User: The target is a DUF2635 domain-containing protein from Pseudomonadota: MSKIKVTAADGLRVPTEHNPHEYIGQEPVEVDGNSLYYRRMIDDGDLVVVEDAAPNTKTRNTKGE

The starting design is an 85-residue minibinder: SNRNMYTLMQGIALLSVAVNYMLTASPEALPEDAEFFGRKAEKVSKEVAAMTFDDSARGDVERFYLLLKELERLLKEHRERLAAQ

In silico complex, binder last:
């Protein structure tokens, strides 16, 4: 599965890769996990990976398992 | 795979989106977006300036580096045009 859920870091909006007039805000959206653009935003801390209602699993931001 | 190449590829992807955004965004949205992409471009430029290149990947890395620098130039031109308004 290549889709991941992300939000922008608190107080930010992040422009979407393909739609210049759209932004990722505080509500989770699904994006292409293989996109170099979104990976860069995650690496820089502008986007944060979120998981559905899992109590203590925030490990999906690692490469591999 | 070469970590310099990966950083260059990320930078190219970012700057390509940024340039396209400047070409298609409405005037009311451009200043905030220009600042956002300007900060991202500056971080990429610092990472690229810190790169060292070895001879074994010279051709491909140089092509990606030159493409990245061209995109940086284009983004700077659009940001300066916006700031002059």
């Amino acid at each position: 599965m290549s889709k991941i859920k992300v939000t922008a870091a608190d107080g930010l909006r992040v422009p979407t890769e393909h739609n210049p007039h759209e932004y990722i805000g505080q509500e989770p959206v699904e994006v292409d996990g293989n996109s170099l653009y979104y990976r860069r935003m995650i690496d820089d801390g502008d986007l944060v990976v979120v998981e559905d209602a899992a109590p203590n699993t925030k490990t999906r931001n690692t490469k591999g398992e | 795979s070469n970590r310099n190449m990966y950083t260059l590829m990320q930078g190219i992807a970012l700057l390509s989106v940024a340039v396209n955004y400047m070409l298609t965004a409405s005037p009311e949205a451009l200043p905030e977006d220009a600042e956002f992409f300007g900060r991202k471009a500056e971080k990429v430029s610092k990472e690229v300036a810190a790169m060292t290149f070895d001879d074994s990947a010279r051709g491909d890395v140089e092509r990606f580096y030159l493409l990245l620098k061209e995109l940086e130039r284009l983004l700077k031109e659009h940001r300066e045009r916006l700031a002059a308004q």

Where do they meet?

Reply: Two binder helices lie against a target helix carrying L36, Y37, R40, M41, D43 and D44, and against loop residues including R13, P15 and P20. All structures and binding effects here come from computation rather than measurement. Each step is compared with the incumbent, the best design so far.

User: Would D to S at position 54 tighten or loosen the grip on the target?

Reply: It is predicted to tighten it, so this variant becomes the incumbent. Neither residue makes a lasting target contact from this binder loop. Elsewhere, binder V44 gains target R40, while binder M9 and F37 lose target L36 and Y37, respectively. These shifts do not clearly explain the gain.

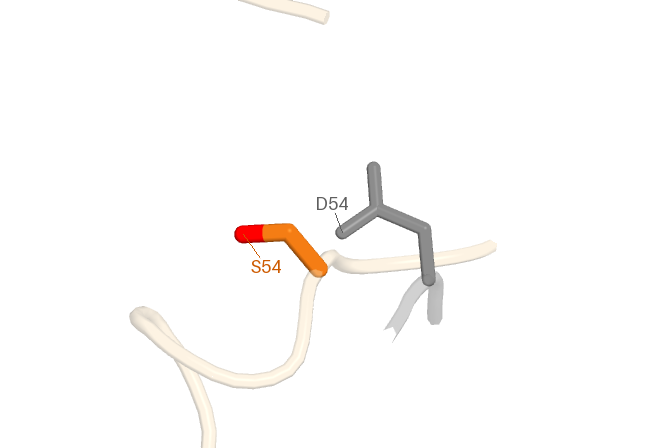
D to S at position 54, old side chain gray and new orange, with no target residue (blue in other close-ups) near enough to draw. Only one of the repeated predictions is pictured each time, with dashes for its possible hydrogen bonds; the text counts only contacts that most of the models share.

User: Is the variant with V to Y at position 44 predicted to be the better binder?

Reply: No, it is predicted worse, so valine stays. On the binder's second helix, both residues rest against target R40. Tyrosine adds a hydrogen bond to target D44, but binder K40 and K43 stop packing against that aspartate. The larger ring may disturb its neighbors.

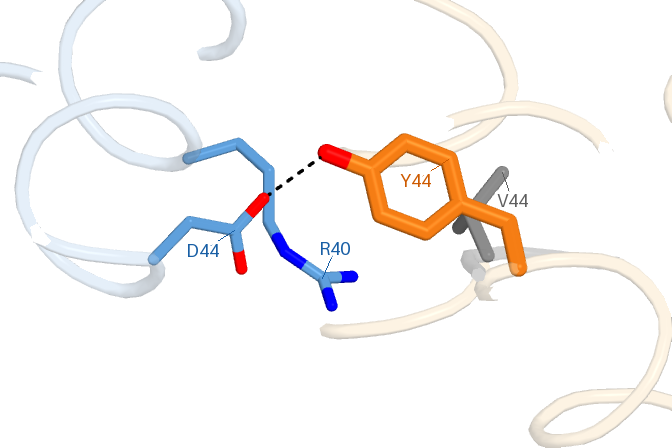
V to Y at position 44, with target R40 and D44.

User: Does Y to I at position 6 make this a weaker binder?

Reply: No, predicted binding is about the same, and the incumbent stands. Y6, on the binder's first helix, leans on target L36, whereas isoleucine finds no regular partner. That contact appears dispensable.

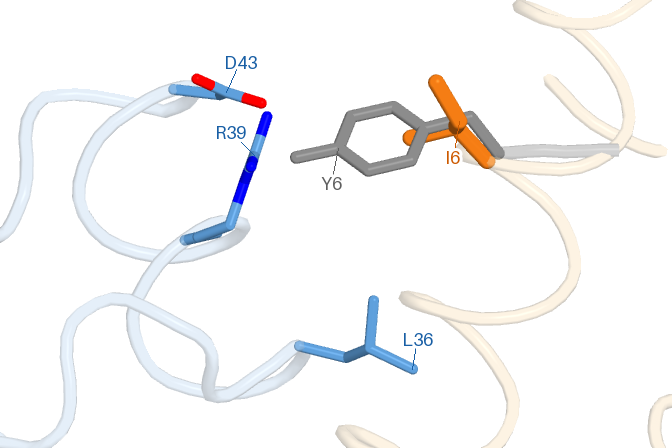
Y to I at position 6, with target L36, R39 and D43.

User: Would Y to Q at position 6 be preferred over the incumbent?

Reply: No, neither is predicted to bind better, so tyrosine remains. Glutamine also gives up target L36. A polar and a nonpolar replacement fare alike, suggesting that little depends on this side chain.

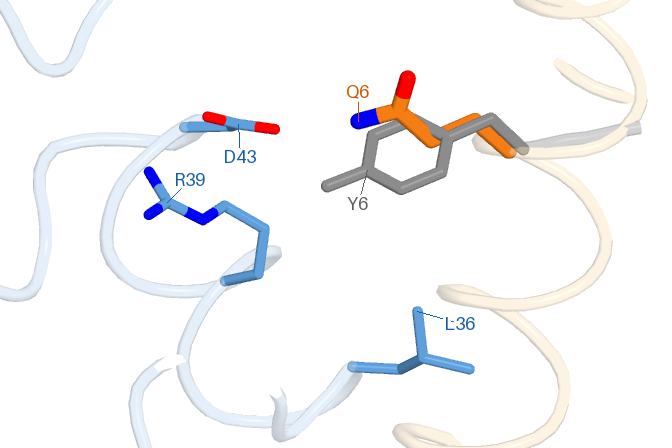
Y to Q at position 6, with target L36, R39 and D43.

User: What would you expect V to W at position 44 to do to binding?

Reply: It is expected to weaken it greatly, and is dropped. Tryptophan still meets target R40, but binder Q10 loses its hydrogen bond to target D43. As with tyrosine, a large ring probably fits poorly where valine sits.

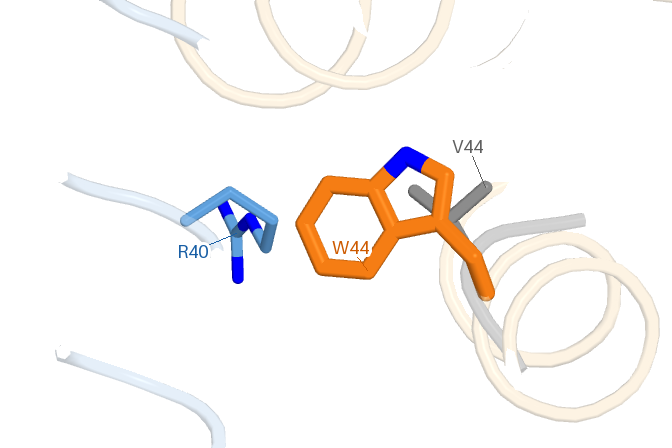
V to W at position 44, with target R40.

User: Is Q to K at position 10 an improvement or a regression?

Reply: Neither; it is predicted on par, and glutamine stays. From the first helix, binder Q10 touches target R40 and hydrogen-bonds to target D43. Lysine forms a salt bridge with D43 and lies along target L36, R39 and R40. Those positive arginines may offset the new attraction.

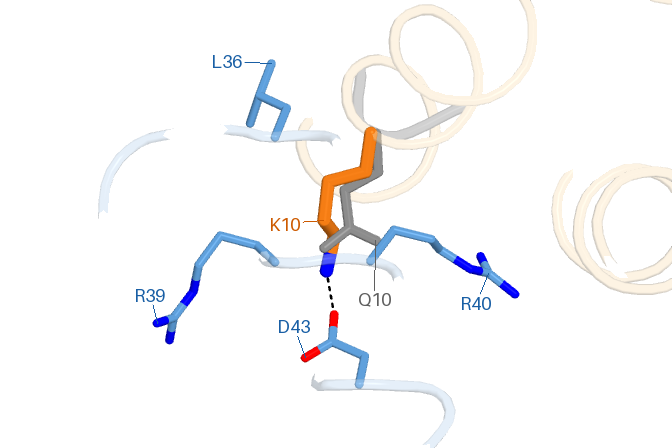
Q to K at position 10, with target L36, R39, R40 and D43.

User: Would E to D at position 47 tighten or loosen the grip?

Reply: Neither, by prediction, so glutamate remains. Both acids reach from the second helix to form a salt bridge with target R40, while sitting near the like charge of target D44. Binder K43 loses its bridge to D44 at no apparent cost.

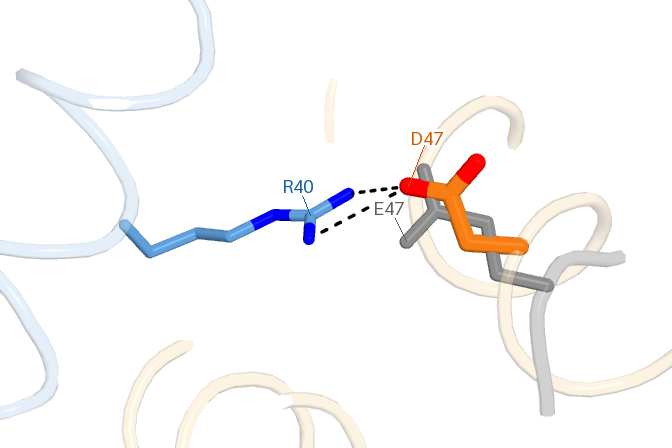
E to D at position 47, with target R40.

User: Is the variant with Y to H at position 21 predicted to be the better binder?

Reply: Yes, it is predicted better and becomes the incumbent. On the first helix, tyrosine touches target P20 and H21 and hydrogen-bonds to target Y23. Histidine instead nestles against target P15 and P20 and hydrogen-bonds to the backbone of target T16 and P20. Its compact ring, with two nitrogens, seems well matched to the loop's available backbone groups.

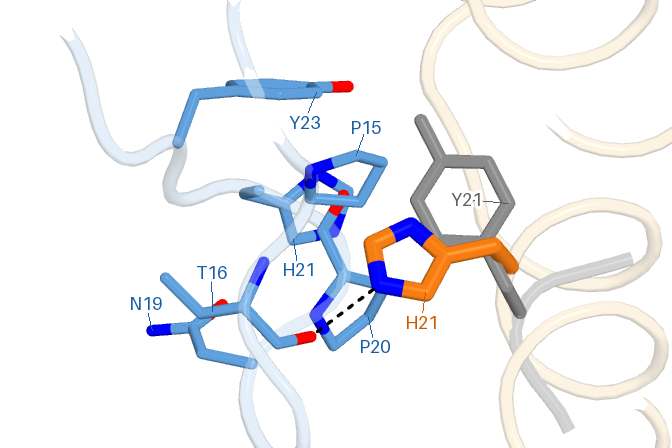
Y to H at position 21, with target P15, T16, P20, H21 and Y23.

User: Does F to K at position 37 make this a weaker binder?

Reply: Yes, far weaker in the predictions, so phenylalanine stays. F37, on the binder's second helix, rests on target P15, while lysine lies against target Y37. Binder H21 also loses target P15 and trades its bond to the target backbone at T16 for one at E17. A charge probably sits badly in this nonpolar patch.

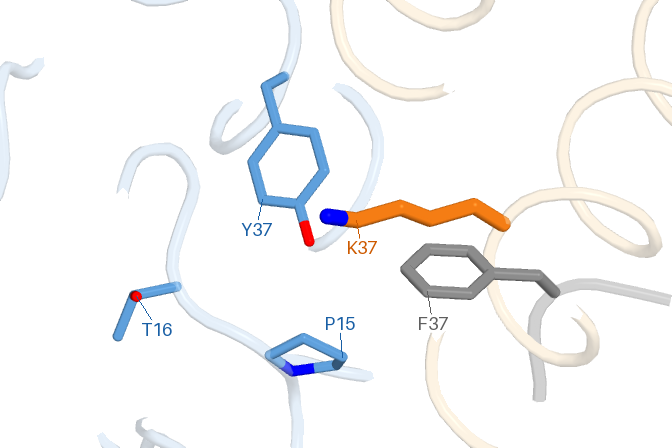
F to K at position 37, with target P15, T16 and Y37.

User: Would Q to A at position 10 be preferred over the incumbent?

Reply: No, their computed binding is similar, and the incumbent holds. Alanine only grazes target L36 and R40, which glutamine packs against, and cannot hydrogen-bond to target D43. That bond seems to add little, so its loss alone is unlikely to explain the tryptophan result at position 44.

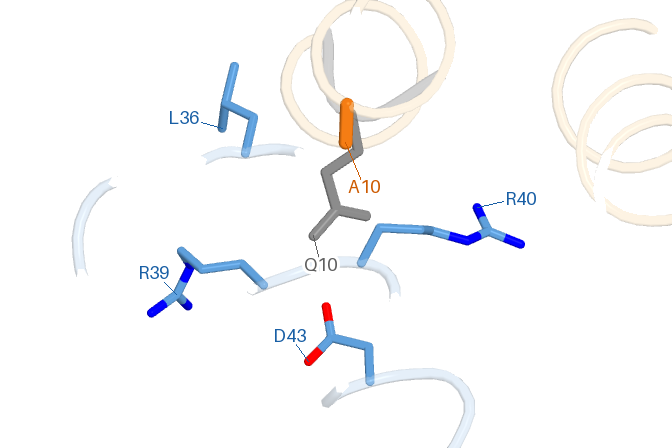
Q to A at position 10, with target L36, R39, R40 and D43.

User: What effect, if any, would you expect from F to L at position 36?

Reply: Weaker binding is expected, so the edit is left behind. From the second helix, binder F36 spans target V14, P15, M41 and D46. Leucine exchanges all of these for target L12. Being nonpolar is apparently not enough, and a broad ring may be needed to bridge the target's loop and helix.

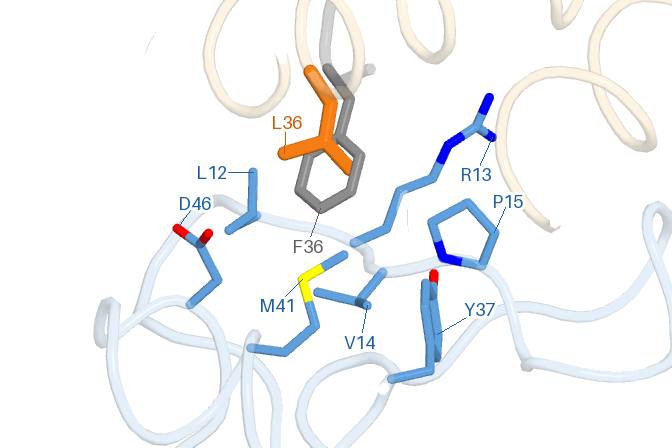
F to L at position 36, with target L12, V14, P15, M41 and D46.

User: With binder H21 now in place, is V to W at position 44 an improvement or a regression?

Reply: A large predicted regression, so valine stays. Tryptophan again keeps contact with target R40, but this time binder K40 loses its packing against target D44. The lost contact differs while the outcome repeats, pointing to bulk as the likely problem.

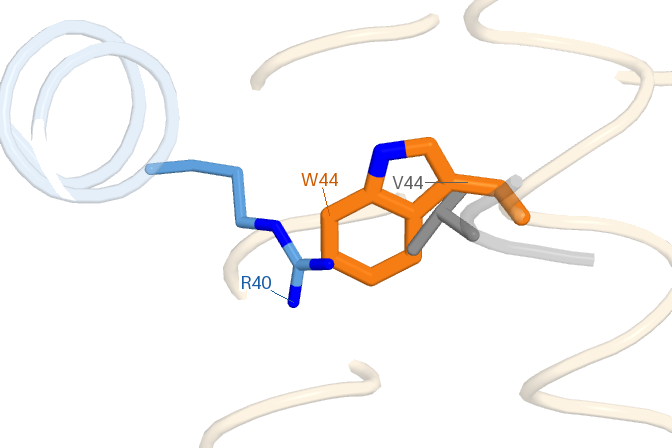
V to W at position 44, with target R40.

User: Would V to T at position 17 tighten or loosen the grip?

Reply: Likely neither, according to the predictions, and valine is retained. Both residues touch target E17 and Y37 from the first helix. Threonine shares valine's branched shape, which may matter more here than its added hydroxyl.

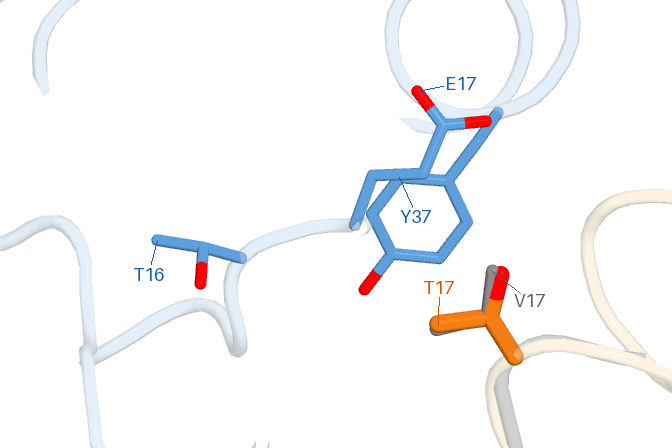
V to T at position 17, with target T16, E17 and Y37.

User: Is the variant with H to P at position 21 predicted to be the better binder?

Reply: No, it is predicted far worse, so histidine remains. Proline gives up the packing against target P15 and P20 and the hydrogen bonds to the target backbone. Lacking a backbone amide hydrogen, it may also distort the binder's first helix.

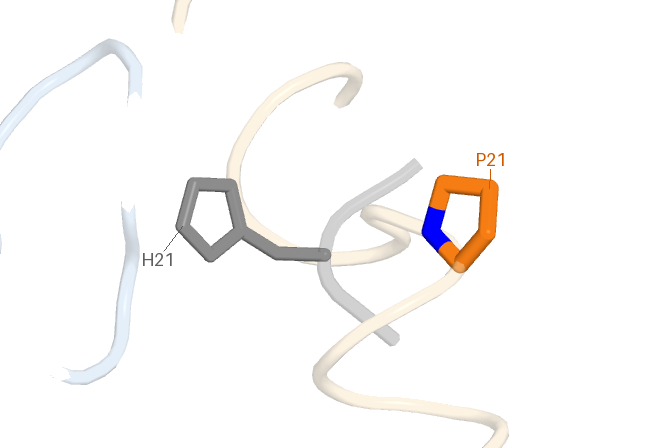
H to P at position 21, with no target residue near enough to draw.

User: Does F to L at position 37 make this a weaker binder?

Reply: No, modelled binding is essentially unchanged, and the incumbent stands. Leucine leaves target P15 and just brushes target Y37, while binder A25 gains target P20. Taken with the lysine result, this suggests that the position needs nonpolar character more than a ring.

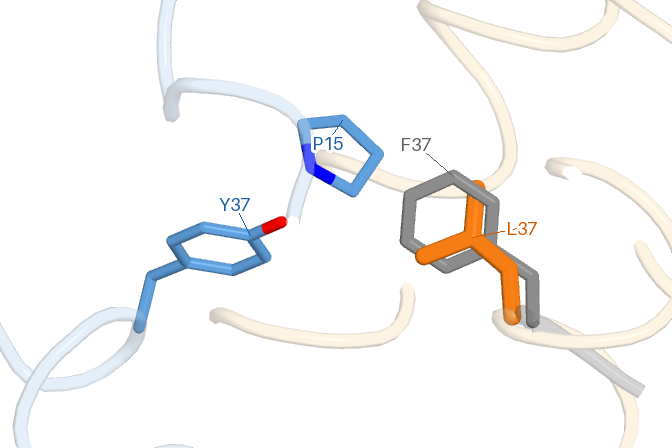
F to L at position 37, with target P15 and Y37.

User: Would F to Y at position 36 be preferred over the incumbent?

Reply: No, neither is predicted to bind better, so phenylalanine stays. Tyrosine keeps target P15, M41 and D46, loses target V14, and adds a hydrogen bond to D46. Unlike leucine, it preserves the ring, which appears to be what counts.

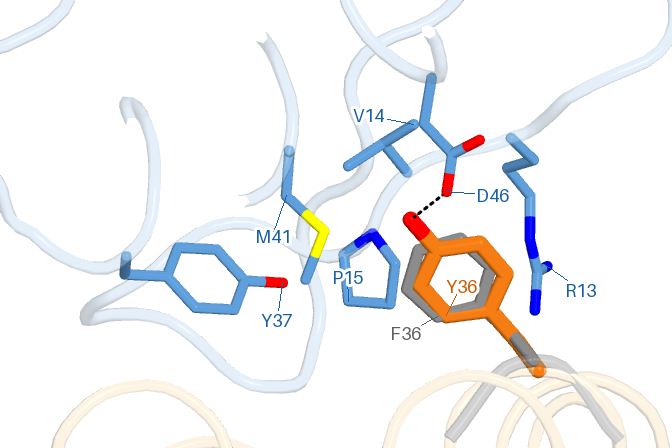
F to Y at position 36, with target V14, P15, M41 and D46.

User: What would you expect D to L at position 33 to do to binding?

Reply: It is expected to strengthen it, making this variant the incumbent. On the second helix, aspartate forms a salt bridge with target R13 and both touches and hydrogen-bonds to target Y23. Leucine trades these for packing against target P15. Binder H21 shifts from P15 to target H18 and N19, and binder A25 meets target P20. Covering the proline may be worth more than polar pairings that compete with water.

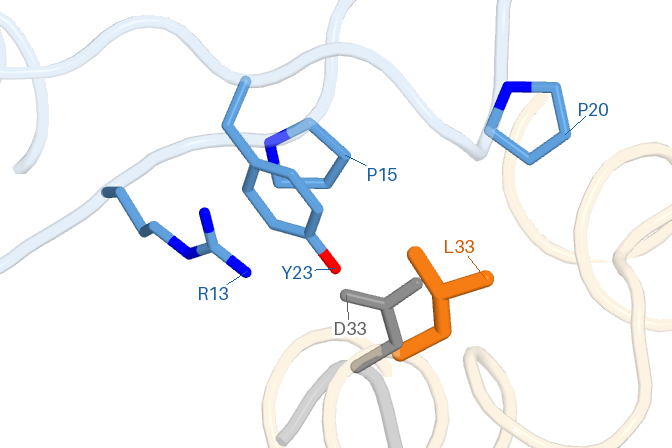
D to L at position 33, with target R13, P15, P20 and Y23.

User: Is Y to W at position 6 an improvement or a regression?

Reply: Neither; it is computed to be on par, and tyrosine stays. Tryptophan keeps target L36, reaches target R39 and hydrogen-bonds to target D43. Adding contacts here seems to matter as little as removing them.

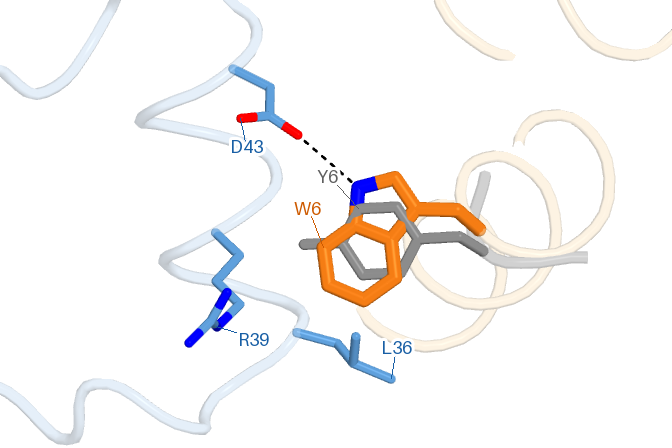
Y to W at position 6, with target L36, R39 and D43.

User: Which design is best overall?

Reply: It carries D to S at position 54, Y to H at position 21 and D to L at position 33, and is predicted to bind far better than the start, with a confidently modelled interface.

Its sequence is: SNRNMYTLMQGIALLSVAVNHMLTASPEALPELAEFFGRKAEKVSKEVAAMTFSDSARGDVERFYLLLKELERLLKEHRERLAAQ

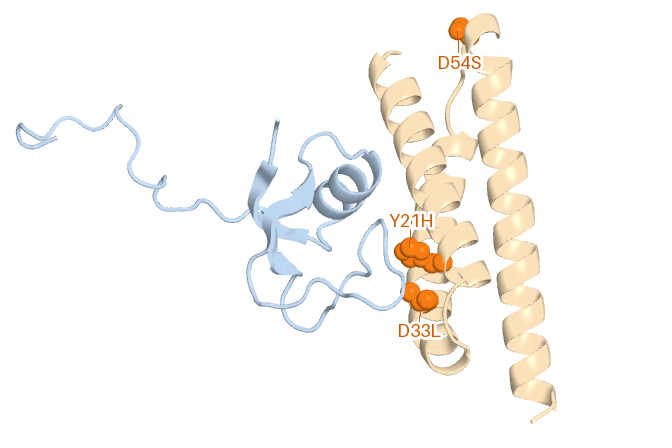
The final complex, target pale blue and binder pale orange, with side chains that differ from the start as orange spheres.

User: What does this target want from a binder?

Reply: The predictions favor a close fit to the target loop around P15 and P20. On the binder, that means histidine at 21 for hydrogen bonding to the loop's backbone, leucine over aspartate at 33, an aromatic ring at 36 and a nonpolar side chain at 37. Against target R40, they favor a compact valine at binder position 44. Binder K40 pairs with target D44 and D46, and binder E47 with target R40, though no step removes those charges.

Binder positions 6 and 10 tolerate varied side chains, 17 accepts threonine, and serine is favored at 54 for unclear reasons. The changes to avoid are large aromatics at 44, lysine at 37, proline at 21 and loss of the ring at 36.